A glutamate sits on a helix among leucines, isoleucines and prolines, a charge in otherwise greasy surroundings. It marks our site on the 8-oxo-dGTP diphosphatase from Tindallia, which faces a 64-residue helical minibinder. Every structure and binding effect here is a computed prediction, and none has been measured.

Target: MIHVTAAILRNESNKILIARRPPGKNLAGYWEFPGGKIEENESPEESLKRELKEEMNITVEVGKQLGETTHTYDTFTVHLMLYETALLSGDIQLKEHDRMAWVAAEELLDYLMAPADLPMIENLINTD

Starting binder: SLPKSDEVALRVMVAASKQLIRENRGKPEEEVWRRVMAYFPGKSDEVVRRARAAFERLWPLLSQ

Computed backbone of the complex, before any changes:
Amino acid sequence: MIHVTAAILRNESNKILIARRPPGKNLAGYWEFPGGKIEENESPEESLKRELKEEMNITVEVGKQLGETTHTYDTFTVHLMLYETALLSGDIQLKEHDRMAWVAAEELLDYLMAPADLPMIENLINTD
Amino acid sequence: SLPKSDEVALRVMVAASKQLIRENRGKPEEEVWRRVMAYFPGKSDEVVRRARAAFERLWPLLSQ
């Protein structure tokens, strides 16, 4: 089982950050909430802080867990955990993703979102 | 008409259907449907019926 964290990072307009997966990766061209695989001996909070620094060159505060889901692919299972996240410092620089967007929760379904993120989008829309 | 929360669930399940059909071309229709359902446990029978109907309409368009 692969443990993955993802961030719900909002700007001052309450829009949520999504980013598009680059060519050459699984689900290339799909949009996702930024994050990644939890490394050995790493907490979910530590993983998110590291991933956002590595992927986007920003420093964040990690808040409460907003939800989780599990999805089984042919050869492995992913455990996705979603966290409230706040920008502390830095300007976003895309180091892995090829595009980004700030999107209202109700408008997230206008993007080609990774399937694993879709159940969390339901929660985001219902709580808005 | 559906409650608001069920309308949102249906919208999300339709989006999931589009994406999973595209990602799983070559797999059997029922296998792809089961993958859709795995993301959305505990939905009402009415939501599931409507989501399945939409999935069936999408399948011939997107599975090629």

That glutamate is the target's Glu122. The binder's first helix lies along it and the nearby Leu118, while its second helix reaches the target's His71. Each round changes the baseline, the best binder so far.

What does Q19E/R35K do to the starting design?

Result: Predicted binding is about the same. The binder's Gln19, in helix 1, hydrogen-bonds to the backbone of the target's Met113, and its Arg35, in helix 2, forms a salt bridge with the target's Asp74. The variant cannot be placed reliably, so the fate of these contacts is unknown. The baseline stays.

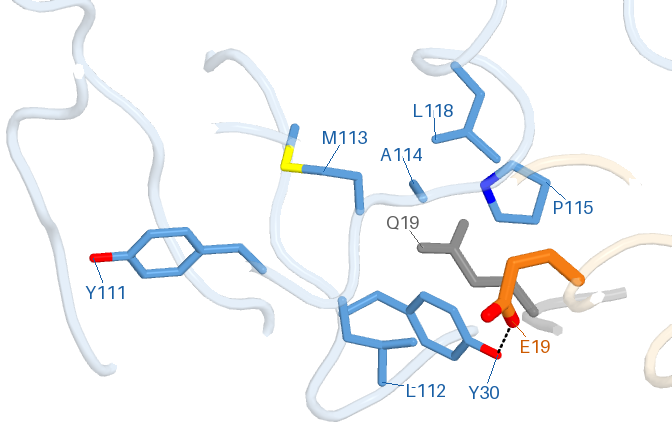
Q19E near the target's Leu112 and Met113, with the old side chain gray, the new one orange and target residues blue. Throughout, dashed lines are the polar contacts of just the one model drawn; the discussion ignores those that don't recur across predictions.

How does Y39R fare?

Result: It underperforms in silico. The binder's Tyr39, in helix 2, hydrogen-bonds to the target's His71 and rests against Pro115, Ala116 and Pro119. Arginine's position is uncertain, but a flexible, charged chain plausibly suits this largely nonpolar surface less well than a ring.

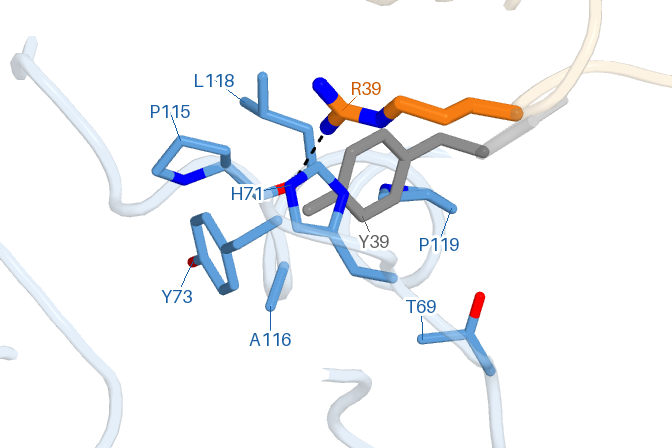
Y39R beside the target's His71, Pro115 and Pro119.

And V12E, in helix 1?

Result: Predicted affinity is lower. The binder's Val12 lies against the target's Leu118 and Glu122. No dependable pose emerges, though a glutamate here would probably put a charge against a leucine and beside another acid.

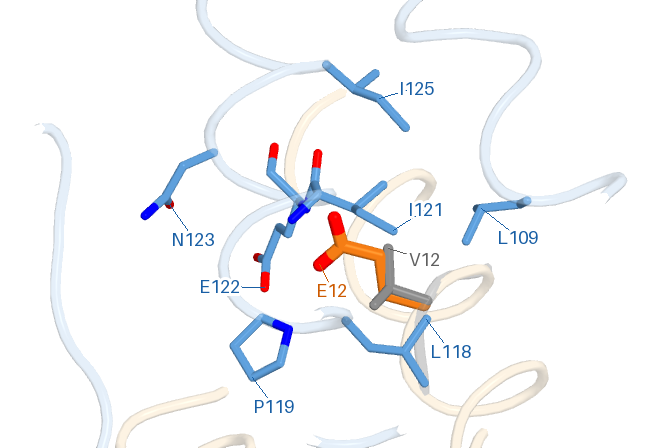
V12E, overlaid on the earlier pose, near the target's Leu118 and Glu122.

What happens one turn along, with A16M?

Result: The variant ranks better and becomes the baseline. The binder's Ala16 only grazes the target's Leu118, whereas methionine settles against both Leu118 and Pro119. Its long, pliable, nonpolar chain seems to fill unused space. The binder's Ala15 also gains Leu118, although its Val12, Gln19 and Phe40 each give up a contact.

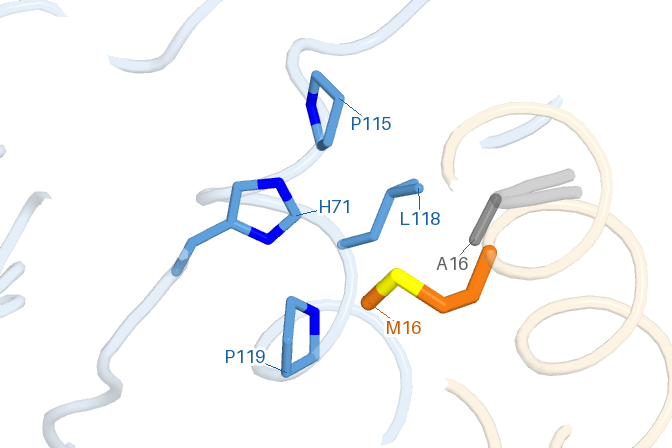
A16M by the target's Leu118 and Pro119.

Where does V8A lead?

Result: It outperforms the baseline in silico and is carried forward. The binder's Val8, early in helix 1, touches the target's Glu122 and Ile125; alanine keeps only Ile125. Among other shifts, the binder's Val12 gains the target's Leu118 and Ile121. A smaller, helix-friendly residue may let the helix seat more comfortably.

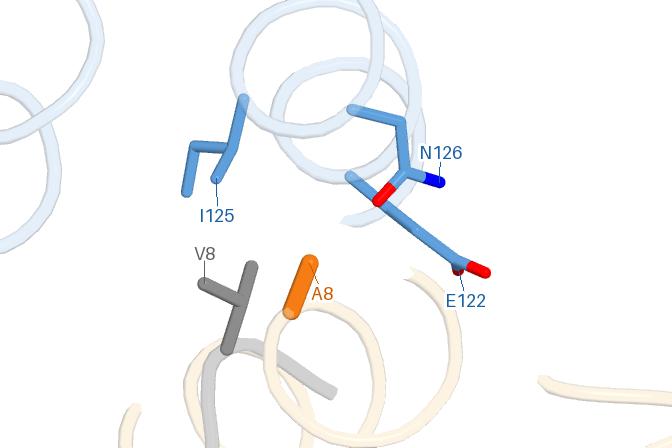
V8A beside the target's Glu122 and Ile125.

What do we get from E7R/Q19A/A53E?

Result: Predicted binding is stronger, and all three changes join the baseline. The binder's Gln19 trades its contacts with the target's Leu112 and Met113 for alanine's contact with Pro115, a natural partner for a methyl group. Binder positions 7, in helix 1, and 53, in helix 3, have no lasting target contact before or after. Credit cannot be assigned to any one change.

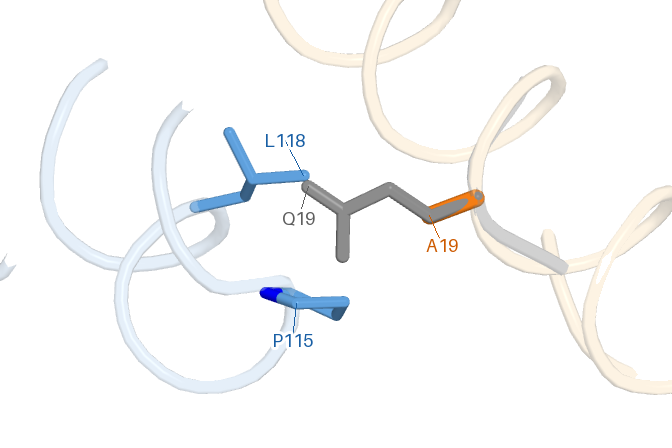
Q19A, with the old binder overlaid on the new pose, near the target's Pro115 and Leu118.

How about A8I/K18R?

Result: The pair is inferior by the score. Isoleucine at binder position 8 regains the target's Glu122, but the binder's Val12 loses Ile121, reversing part of what V8A did. Position 18 stays clear of the target either way. Bulk at position 8 is the likelier cause, though it is not isolated here.

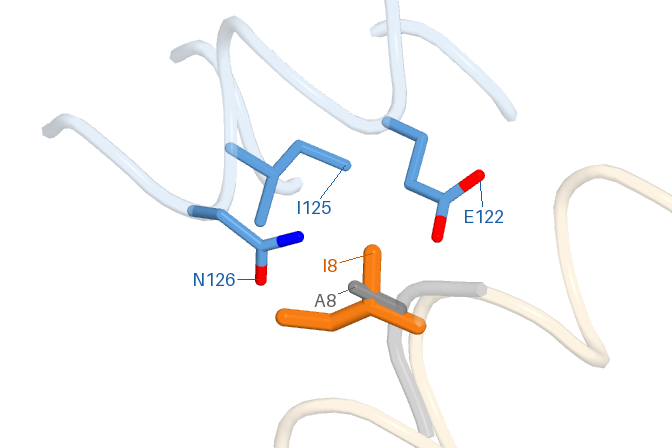
A8I next to the target's Glu122 and Ile125.

What follows from E23A/Y39I/F40L?

Result: The ranking is essentially unchanged, so the baseline stays. The binder's Glu23 and Tyr39 both lose hydrogen bonds to the target's His71. Its Ile39 merely brushes Pro119, and its Leu40, in a loop, makes no lasting contact. Meanwhile, the backbones of binder residues 19 and 23 hydrogen-bond to the target's Tyr30, and the binder's Leu20 meets Pro115. These gains may offset the losses.

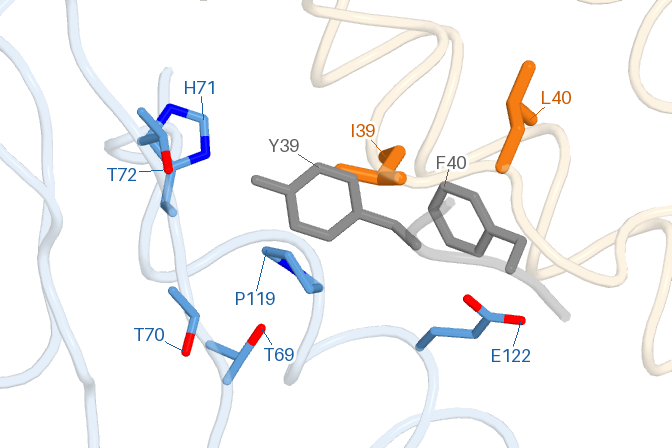
Y39I/F40L near the target's His71, Pro119 and Glu122.

What is the effect of S5Y?

Result: Predicted affinity holds level, and serine stays. At the start of the binder's helix 1, serine and tyrosine alike only skim the target's Glu122 and Asn126. The ring apparently finds nothing to nestle against.

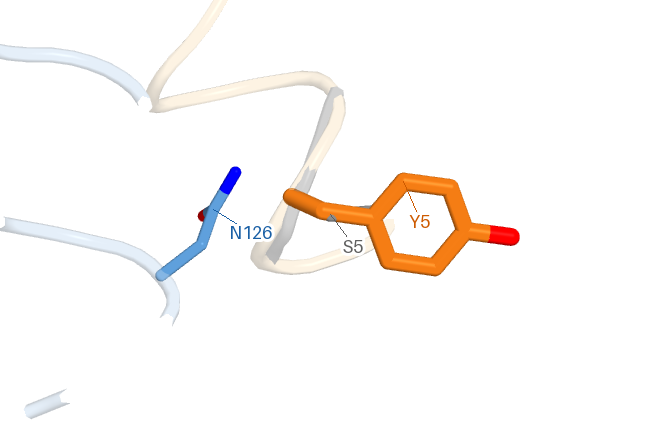
S5Y near the target's Asn126.

Where does E23Q land?

Result: It ties with the baseline in silico and is not kept. Like the binder's Glu23, glutamine hydrogen-bonds to the target's His71 and touches Tyr73, though it loses Pro115. An amide can accept a hydrogen bond too, so the charge seems dispensable.

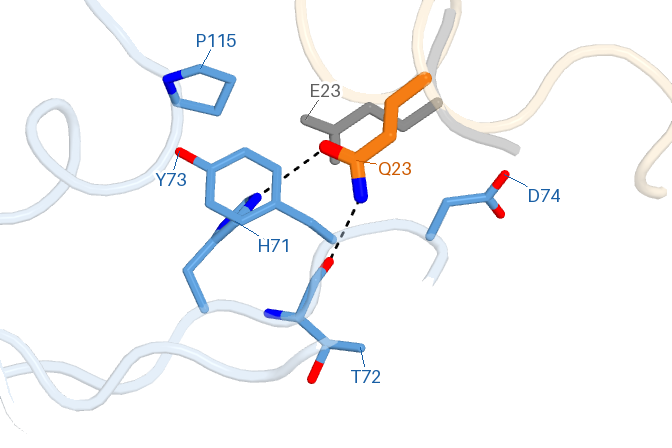
E23Q beside the target's His71 and Tyr73.

What comes of V12I/A15K/L20I, all in helix 1?

Result: Predicted binding is far weaker. In the baseline, the binder's Val12 contacts the target's Ile121 and Glu122, its Ala15 contacts Leu118, and its Leu20 grazes His71. The variant has no trustworthy pose. Crowding at position 12 or a lysine against Leu118 could be responsible, but the changes cannot be separated.

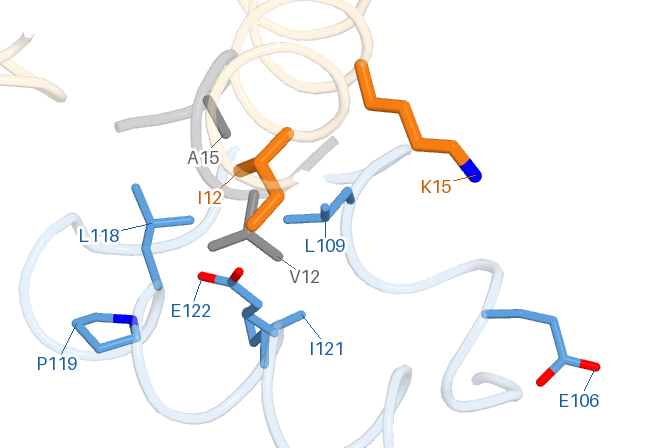
V12I/A15K facing the target's Leu118, Ile121 and Glu122.

How does S5T/K43Y compare?

Result: It ranks worse. The binder's Lys43, in the loop after helix 2, forms a salt bridge with the target's Glu122; tyrosine offers a hydrogen bond and packing instead. The binder's Thr5 picks up the target's Asn126. These new contacts may not repay the lost charge pairing.

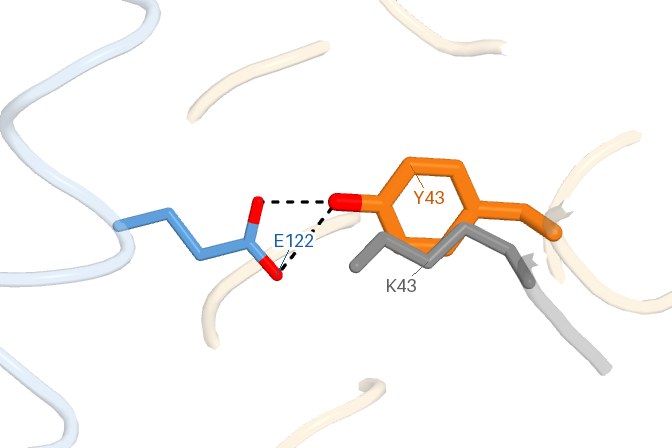
K43Y beside the target's Glu122.

What about A9Y?

Result: The variant underperforms by a wide margin in silico. The binder's Ala9, in helix 1, hardly reaches the target's Glu122. Tyrosine presses against that glutamate, and the salt bridge from the binder's Lys43 disappears. The ring probably intrudes where the charged pair needs room.

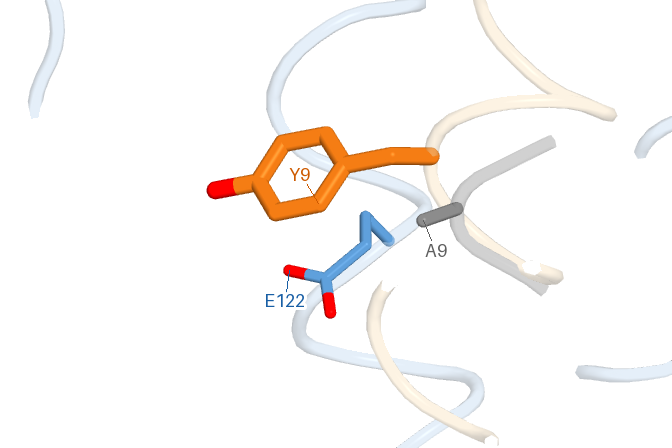
A9Y next to the target's Glu122.

What does V12L bring?

Result: Predicted affinity is much lower. Leucine at binder position 12 keeps the target's Ile121 and Glu122 and adds Leu109 and Leu118, while the binder's Arg11 gains a salt bridge to Asp110. These contacts do not explain the drop. Perhaps the space fits valine closely and accommodates leucine only with strain.

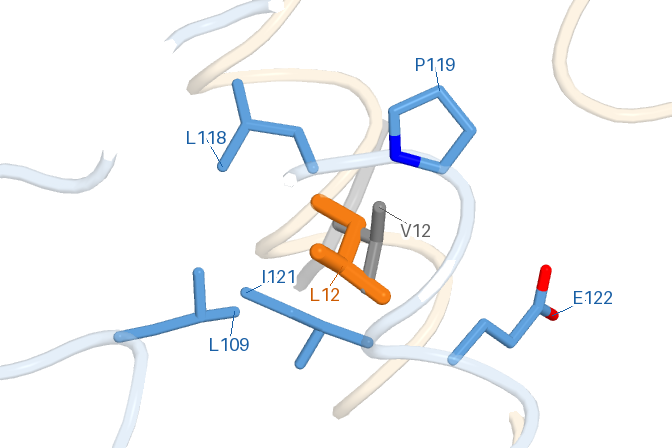
V12L among the target's Leu109, Leu118, Ile121 and Glu122.

How does the binder take K27E/K43Q?

Result: Predicted binding weakens. The binder's Gln43 hydrogen-bonds to the target's Glu122 but cannot supply lysine's charge. Binder position 27, in a loop, has no persistent target contact with either residue. As with K43Y, the lost salt bridge is a reasonable suspect.

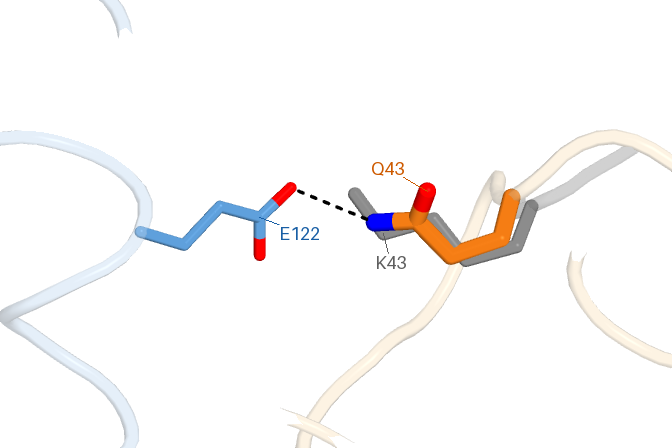
K43Q by the target's Glu122.

What should we expect of A9H/A19W/K43R?

Result: It is far inferior by the score. The binder's Arg43 preserves the salt bridge, and its His9 hydrogen-bonds to the same target residue, Glu122. Its Trp19 spreads from the target's Pro115 to Leu27, Tyr30 and Tyr73, while its Tyr39 loses Pro119. With the bridge intact, crowding at position 9 or 19 is a plausible cause, though unproven.

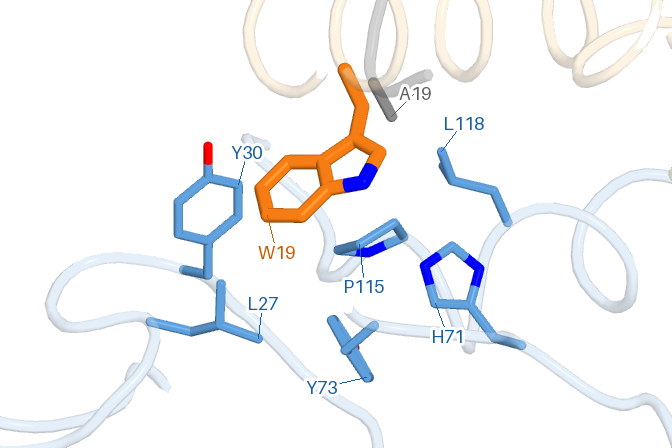
A19W among the target's Leu27, Tyr30, Tyr73 and Pro115.

And V12W/M16I?

Result: This pair ranks far worse, and its placement is unresolved. The binder's Val12 sits against the target's Ile121 and Glu122, and its Met16 against Leu118 and Pro119. Tryptophan is probably too large where even leucine fares poorly, and isoleucine may lack methionine's reach.

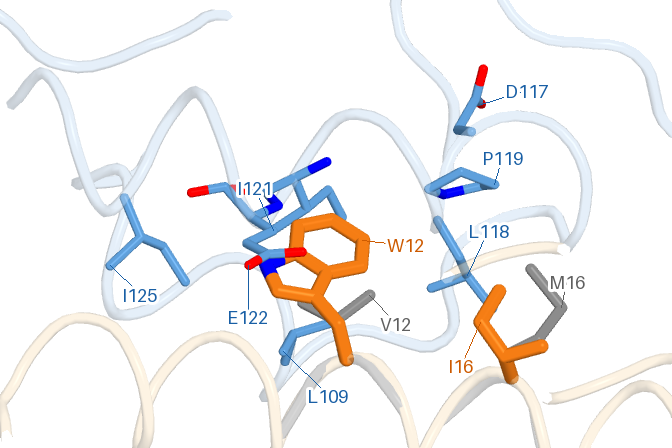
V12W/M16I, overlaid on the earlier pose, near the target's Leu118, Pro119 and Ile121.

What happens with R22Q/E23W, late in helix 1?

Result: Predicted affinity is higher, making this the new baseline. The binder's Trp23 leaves glutamate's partners, the target's His71, Tyr73 and Pro115, and lies against Asn26, Leu27 and Tyr30. The backbones of binder residues 19 and 23 hydrogen-bond to Tyr30, while the binder's Gln22, unlike the arginine it replaces, lightly touches Tyr30 and Leu112. Those backbone bonds also appear with E23A, without a net gain, so the indole's broad packing may be the difference, though neither change is tested alone.

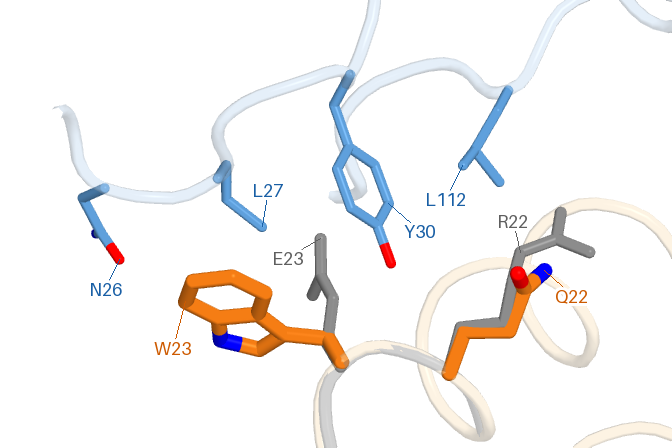
R22Q/E23W, with the old binder overlaid on the new pose, by the target's Asn26, Leu27, Tyr30 and Leu112.

How does S5R/A15P/K43A turn out?

Result: Predicted binding is much weaker, and no reliable pose is found. The binder's Ser5 is peripheral, but its Ala15 sits mid-helix against the target's Leu118, where proline would likely disrupt the backbone hydrogen bonding. K43A also removes the charge that pairs with the target's Glu122. Either could be costly.

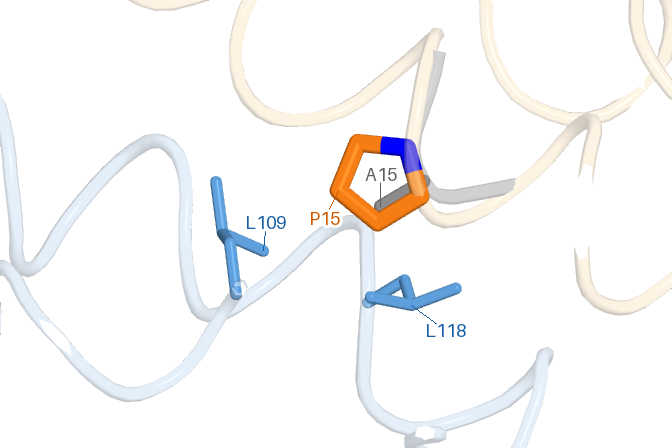
A15P, overlaid on the earlier pose, near the target's Leu109 and Leu118.

The best design overall therefore carries E7R/V8A/A16M/Q19A/R22Q/E23W/A53E. It ranks far better than the start, and its interface is predicted with confidence.

Final binder: SLPKSDRAALRVMVAMSKALIQWNRGKPEEEVWRRVMAYFPGKSDEVVRRAREAFERLWPLLSQ

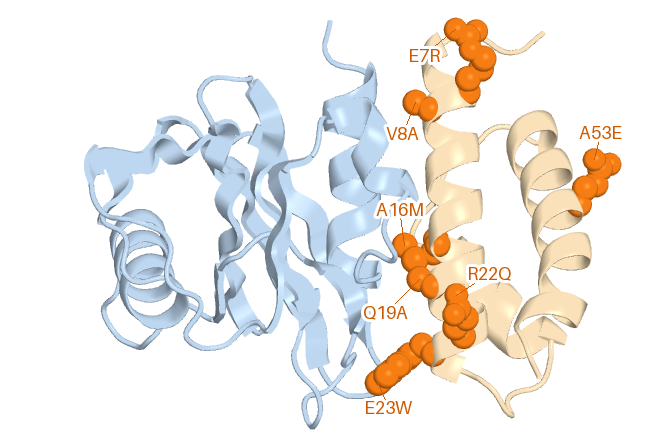
The final complex, with the target pale blue, the binder pale orange and side chains that differ from the start as orange spheres.

So what does this target want? The predictions favor a helix with a closely fitted nonpolar face: a small Ala8 against the target's Ile125, Val12 against Leu109, Leu118 and Glu122, and a long Met16 across Pro115, Leu118 and Pro119. The binder's Ala15, Ala19 and Leu20 complete that face over the target's Leu118 and Pro115, and its Arg11 hydrogen-bonds to the backbone of the target's Glu106.

Around this core, they favor a broad aromatic at binder position 23 against the target's Leu27 and Tyr30, Tyr39 over the target's His71 and prolines, and a positive Lys43 paired with the target's Glu122. They disfavor charge at binder positions 12 and 39, bulk at 9, anything larger than valine at 12 and, less certainly, large residues at 8 and 19 or lysine or proline at 15. Extra contacts alone do not ensure stronger predicted binding; each side chain must suit the room it has.